Designing a minibinder for acetyl-CoA carboxylase

A lysine stands out among the mostly nonpolar side chains of this site on the target, acetyl-coenzyme A carboxylase carboxyl transferase subunit beta. Every structure and outcome here is computed, and none is a laboratory measurement.

Target: MGLFSSKRSKNKYATLTSKSKLTVDIVDDNKWKKCNQCNEIIYNEDLKNNLNVCPKCGNYFRLTAFERIELLIDEGTFFEEDMTLNSKNVLSFPEYEEKLEIAREKSRMLDGVISGIGTINGIKVSIAAMEFNFMGGSMGSVVGERITRALELGLKEKIPVVIVSSSGGARMQEGILSLMQMAKTSGAVKKLNEAGIPFISVPVDPTTGGVTASFAMLGDVIITEPNALIAFAGPRVIEQTVNQKLPKGFQRAEFLLEHGMVDIISERKDLKTTIYRVLEKLV

Starting binder, 87 residues: SDEDKEEDKKFLSKIRNNLADIMLKFVELYLGDEPDKEKVEELKEQVEDLQELLDGFEDKDNPKRIMLKFLANMLYGKIEEYLKKIN

Predicted complex (target, then binder):
Amino acid sequence: MGLFSSKRSKNKYATLTSKSKLTVDIVDDNKWKKCNQCNEIIYNEDLKNNLNVCPKCGNYFRLTAFERIELLIDEGTFFEEDMTLNSKNVLSFPEYEEKLEIAREKSRMLDGVISGIGTINGIKVSIAAMEFNFMGGSMGSVVGERITRALELGLKEKIPVVIVSSSGGARMQEGILSLMQMAKTSGAVKKLNEAGIPFISVPVDPTTGGVTASFAMLGDVIITEPNALIAFAGPRVIEQTVNQKLPKGFQRAEFLLEHGMVDIISERKDLKTTIYRVLEKLV
Amino acid sequence: SDEDKEEDKKFLSKIRNNLADIMLKFVELYLGDEPDKEKVEELKEQVEDLQELLDGFEDKDNPKRIMLKFLANMLYGKIEEYLKKIN
């Protein structure tokens, strides 16, 4: 025997760290990850079976935009919206169409949002999920356009909108283009509110910059995951801009919940049910 | 009290809505064909009023208040930059 052979089929090679120098199969790098919180070796299958939550310490690994759709939308009901076509100029700015065309050409290599229509436990929604790894820059990129399209789809179809936000790089203090995208997405949310159409925002770890400062914090209900970083700027930039030292934990989900800036913190396994129950009360 | 907390939420939501309206109006003027310095100065004054209200807000550590103050200060800076460019 001499091996870690018992119930380790899900963690078979992740625990070869100390006790016996086994010559058992070499762990394939494509089959495991090291948890950056507890430093344990976790097999990708065990991570996937636990919704990308570390089974040893509970650390949340990031989900892709597609994995977010799979988590939230009823199997077989997602119809992806073609986001390569024309968008509507929600704010009716004279030069918006030209600037949009430039941004669309740049973004076709970096599609940062998956969006469309599907059902959440039978409730029809317009859903968008941001792809953290495909965010190329500031809020002045095409992110604002794609989010606006998802909001407009909800308005057009008279269905609730659910947006899962994840952004690692946008700096809302940059340029007028970033301010335009913040204004555009905020305007689209306002039109939903005026039409009485619910908007549920789901900012997950991390959500930063102009995304946080605009549409992500404008949901009728804001739901996040434990320990999520939901930041609108770096802590030093904030302190310099407002001339104030920040409280400990200021941009973490738990602090935001305590102060009413976030409405619900949901474990990932319960997120679909939590969203459904909120939708049930709003629809 | 719970009543005070609800009043604080309503107050901050009103400021957020005003900031969003000012931001929209400023972008419209920025993109417009001809500068309208008088209207941009009016927006600057409205931002100053909101900054003062946020400075007077009792709970200085409220994260929504801090975010709104950051947004107000950033928008103020963008407006000043624009006014300098159009002289």

Mutations are always in the binder. Each design is made from, and compared with, the best so far, called the template.

1. Q: E28 in helix 1 touches target F93, and L71 in helix 3 touches target M172 and A213. Is E28G/L71Q predicted to be good or bad for binding?

A: Bad. G28 has no steady contact, and Q71 hydrogen-bonds to the target's A213 backbone but loses M172. Either mutation could be responsible.

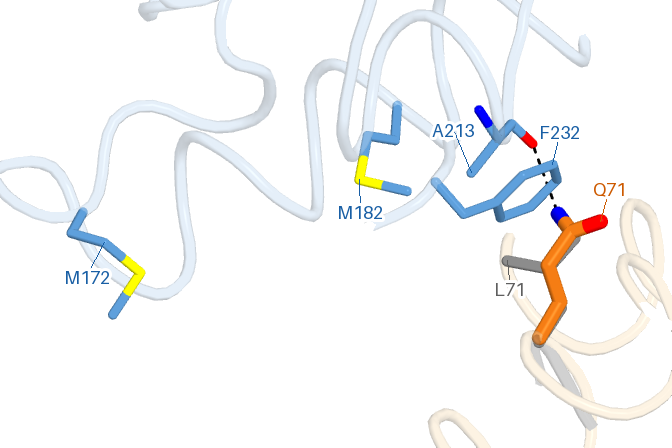
L71Q near target M172, M182, A213 and F232, with the old side chain gray, the new one orange and the target blue. Only one of the repeated predictions is pictured each time, with dashes for its possible hydrogen bonds; only those that persist from model to model count as bonds in the text.

2. Q: With L71 again against target M172 and A213, what is the expected outcome of L71R?

A: Binding is likely impaired. Arginine also bonds to the A213 backbone and loses M172, while binder D21 loses its salt bridge to target K190. This nonpolar spot seems to suit a charge poorly.

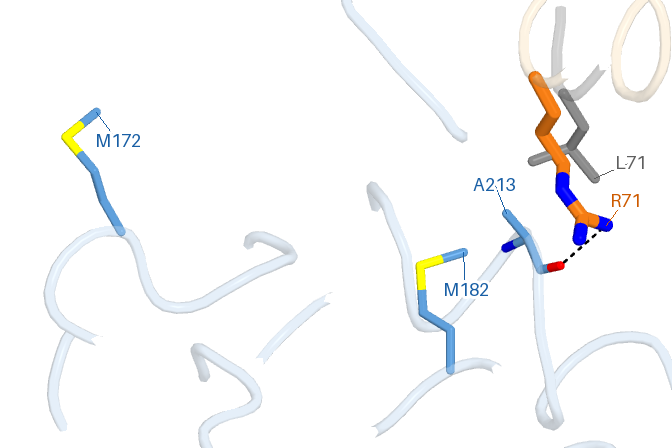
L71R near target M172, M182 and A213.

3. Q: In helix 3, R65 hydrogen-bonds to target Q244 and M74 rests on target Q173. Is predicted binding stronger or weaker with R65K/M74E?

A: Neither; it is about equal, and the template stays. Both new side chains only graze the target, suggesting that the old contacts add little.

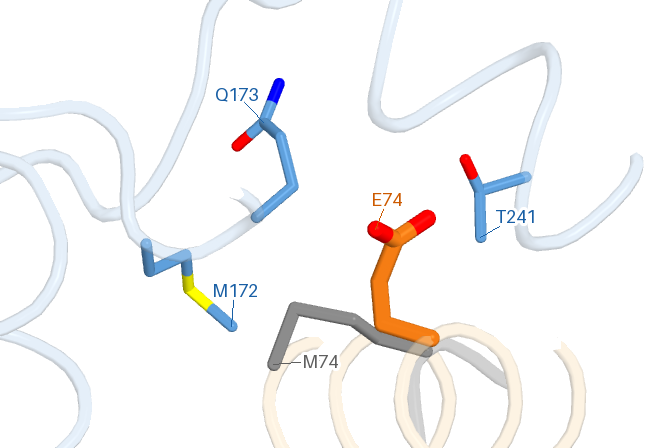
M74E near target M172, Q173 and T241.

4. Q: R16 in helix 1 lies against target L218. Is R16Q predicted to be favourable or unfavourable?

A: Favourable, so it enters the template. Glutamine keeps L218 and hydrogen-bonds to the backbone of target A213 and S214, while binder K9 gains a salt bridge to target D263. A neutral amide probably fits here because it can bond without burying a charge.

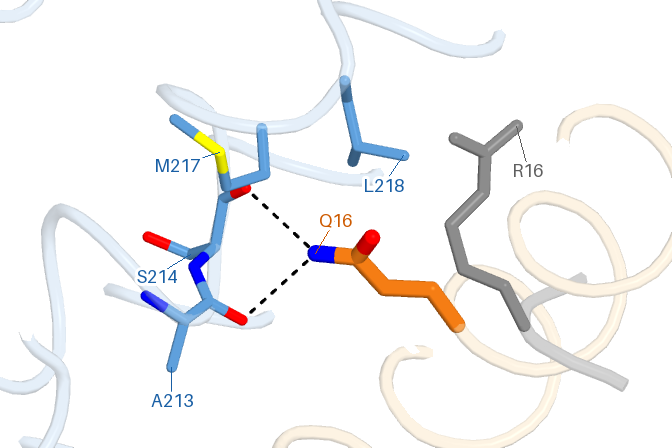
R16Q near target A213, S214, M217 and L218.

5. Q: In helix 3, F70 touches target M172, F232, A233, V237, I238 and T241. K78 touches target L179 and bonds to the Q173 backbone. Would F70Q/K78H give a better predicted binder?

A: Yes, and both mutations carry forward. Q70 keeps only F232 and I238, and H78 keeps L179. Elsewhere, binder Q16, Y30 and I66 gain target M217, M180 and I238, respectively. The binder may settle differently without the bulky ring, but neither mutation is tested alone.

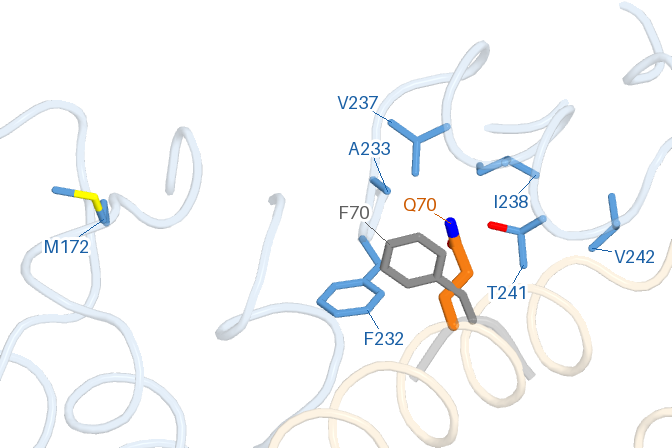
F70Q near target M172, F232, A233, V237, I238 and T241.

6. Q: Q70 contacts target F232 and I238, and L75 in helix 3 contacts target L179. What happens to modelled binding with Q70E/L75G?

A: It probably deteriorates. E70 keeps the same neighbours, but G75 loses L179. A charge among nonpolar groups, the missing leucine or glycine's tendency to loosen helices could each contribute.

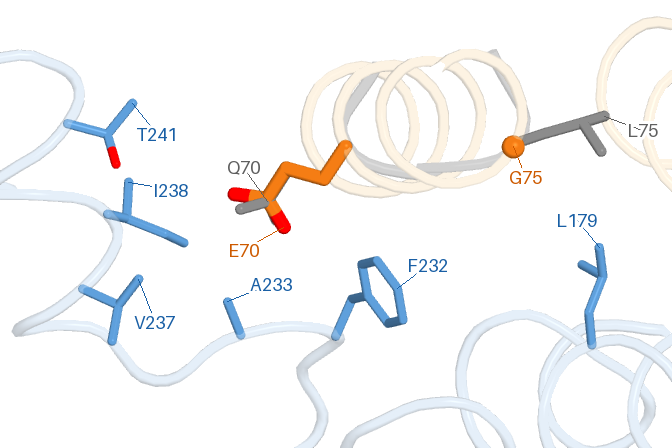
Q70E/L75G near target L179, F232 and I238.

7. Q: Q16 meets target M217 and L218, and L75 meets target L179. Is Q16K/L75I expected to be good or bad for binding?

A: Bad. K16 loses M217, and I75 only brushes L179. Restoring a positive charge at 16 may hurt, as may isoleucine's different branching; the pair cannot separate these effects.

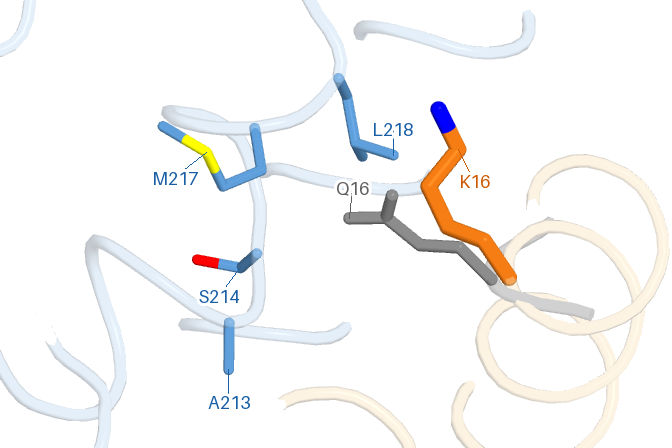
Q16K near target A213, S214, M217 and L218.

8. Q: In helix 1, K5 grazes target E258 and K9 forms a salt bridge with target D263. How is K5M/K9R expected to compare with the template?

A: It is likely comparable, and is not kept. M5 stays peripheral, while R9 retains the bridge and adds a hydrogen bond to the target's G260 backbone. Either positive side chain seems to serve at 9.

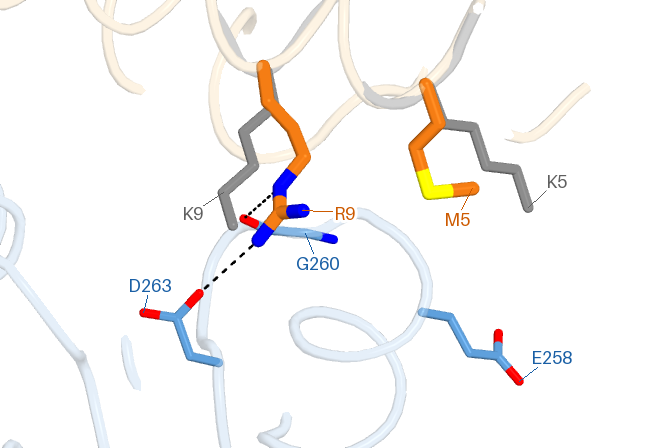
K5M/K9R near target E258, G260 and D263.

9. Q: Q70 sits against target F232 and I238. Does Q70A make predicted binding stronger or weaker?

A: Weaker. Alanine keeps F232 but loses I238, as does binder I66, and contacts regained with target V242, Q244 and L246 do not compensate. Alanine is probably too short to fill this space.

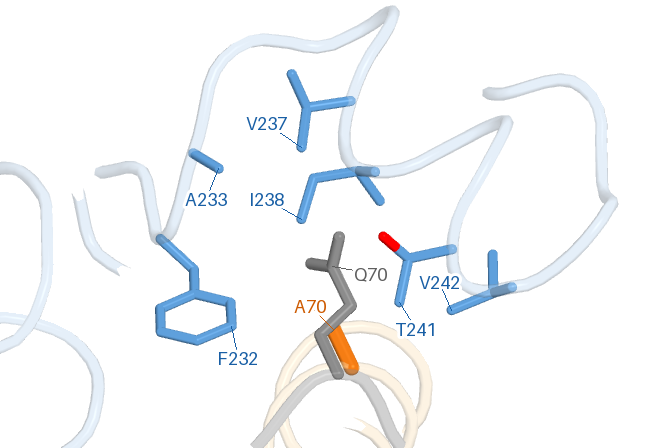
Q70A near target F232, A233 and I238.

10. Q: L24 in helix 1 now touches target A183, and L71 touches target A213. Does the model find L24I/L71F favourable or unfavourable?

A: Favourable, and both join the template. I24 adds target S186, and F71 adds target M182. Binder Q70 gains a hydrogen bond to the target's A233 backbone, and binder M74 reaches target F232. The ring plausibly fills nonpolar space better, though I24 may share the credit.

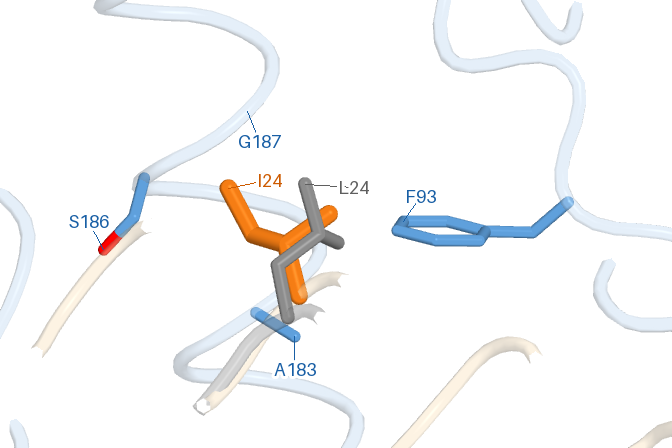
L24I near target F93, A183, S186 and G187.

11. Q: E28 no longer has a steady target contact. Would E28D give a better predicted binder?

A: No, an equivalent one, so E28 stays. Aspartate has no steady partner either, and shortening an unengaged acid presumably changes little.

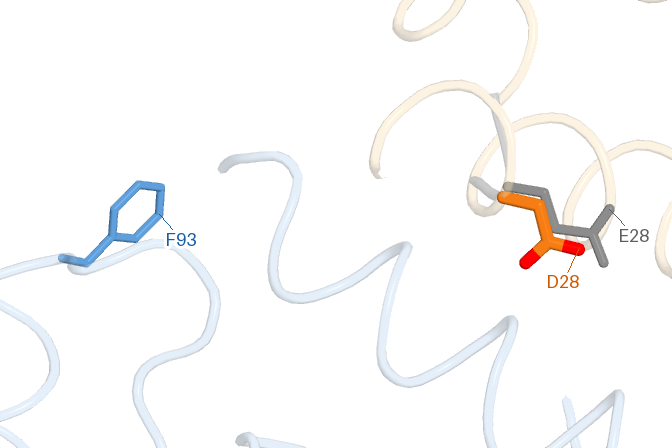
E28D near target F93.

12. Q: F71 rests on target M182 and A213, and L75 on target L179. What happens to modelled binding with F71K/L75E?

A: It probably deteriorates sharply. The binder cannot be placed reliably, so its new contacts are unknown. Putting charges against this nonpolar patch is the likely cause.

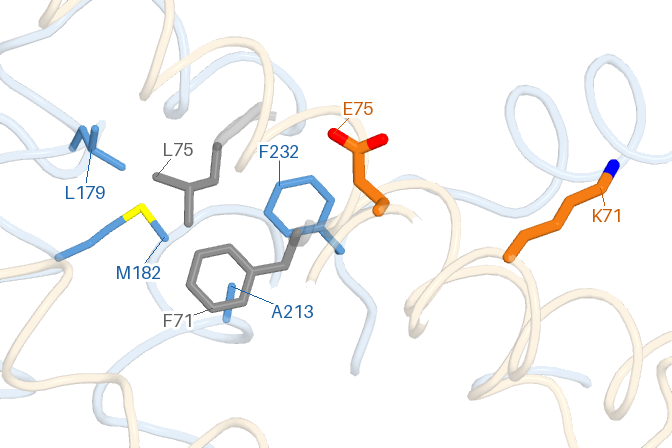
F71K/L75E laid onto the template's pose, near target L179, M182, A213 and F232.

13. Q: E28 remains unengaged, while M74 now touches target L179, M182 and F232. Is E28M/M74I predicted to be good or bad for binding?

A: Bad. M28 finds no partner, I74 keeps only F232, and binder Q70 loses its bond to target A233. Methionine's reach at 74 may matter now that it spans this patch, unlike in design 3, though E28M could contribute.

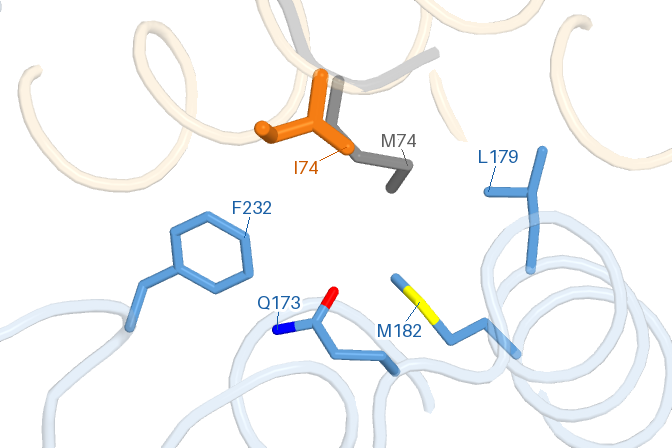
M74I near target Q173, L179, M182 and F232.

14. Q: D61, in the loop before helix 3, skims target F250 and F255. What is the expected outcome of D61S?

A: Binding is likely comparable, and the template stays. Serine skims the same rings, suggesting that this position contributes little.

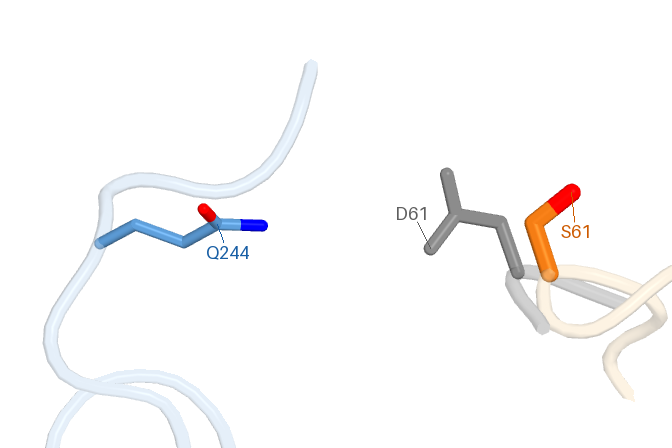
D61S near target Q244.

The best overall is design 10, carrying R16Q/L24I/F70Q/L71F/K78H. It is predicted to bind far better than the start, with a confidently modelled interface.

Final binder: SDEDKEEDKKFLSKIQNNLADIMIKFVELYLGDEPDKEKVEELKEQVEDLQELLDGFEDKDNPKRIMLKQFANMLYGHIEEYLKKIN

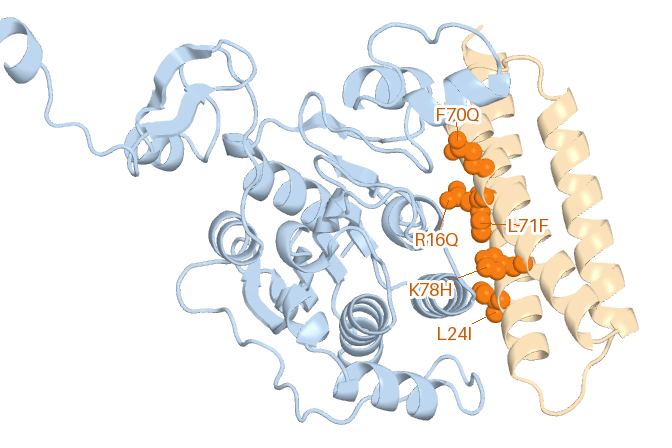
The final complex, with the target pale blue, the binder pale orange and the mutated side chains as orange spheres.

The predictions favor a nonpolar core. Binder M23, I24, F26, V27, Y30 and L31 cover the target stretch from I176 to S186. Binder F71, M74 and L75 together meet target L179, M182, A213 and F232, with H78 beside L179. Binder P63 and M67 extend the interface to target F255, M261 and M217, although these two positions are never varied.

Among the residues tried, the predictions favor neutral glutamine at binder 16 and 70, where it bonds to target backbone at M217 and A233 in the final model. They also retain salt bridges from binder K9 to target D263 and from binder D21 to target K190. Binder positions 5 and 61 look tolerant, as does either acid at 28.

Avoid charge at binder 71 and alanine at 70. On evidence from paired mutations, also be wary of positive charge at 16, glutamate at 70, isoleucine at 74 and replacing L75. An extra hydrogen bond alone does not guarantee better predicted binding.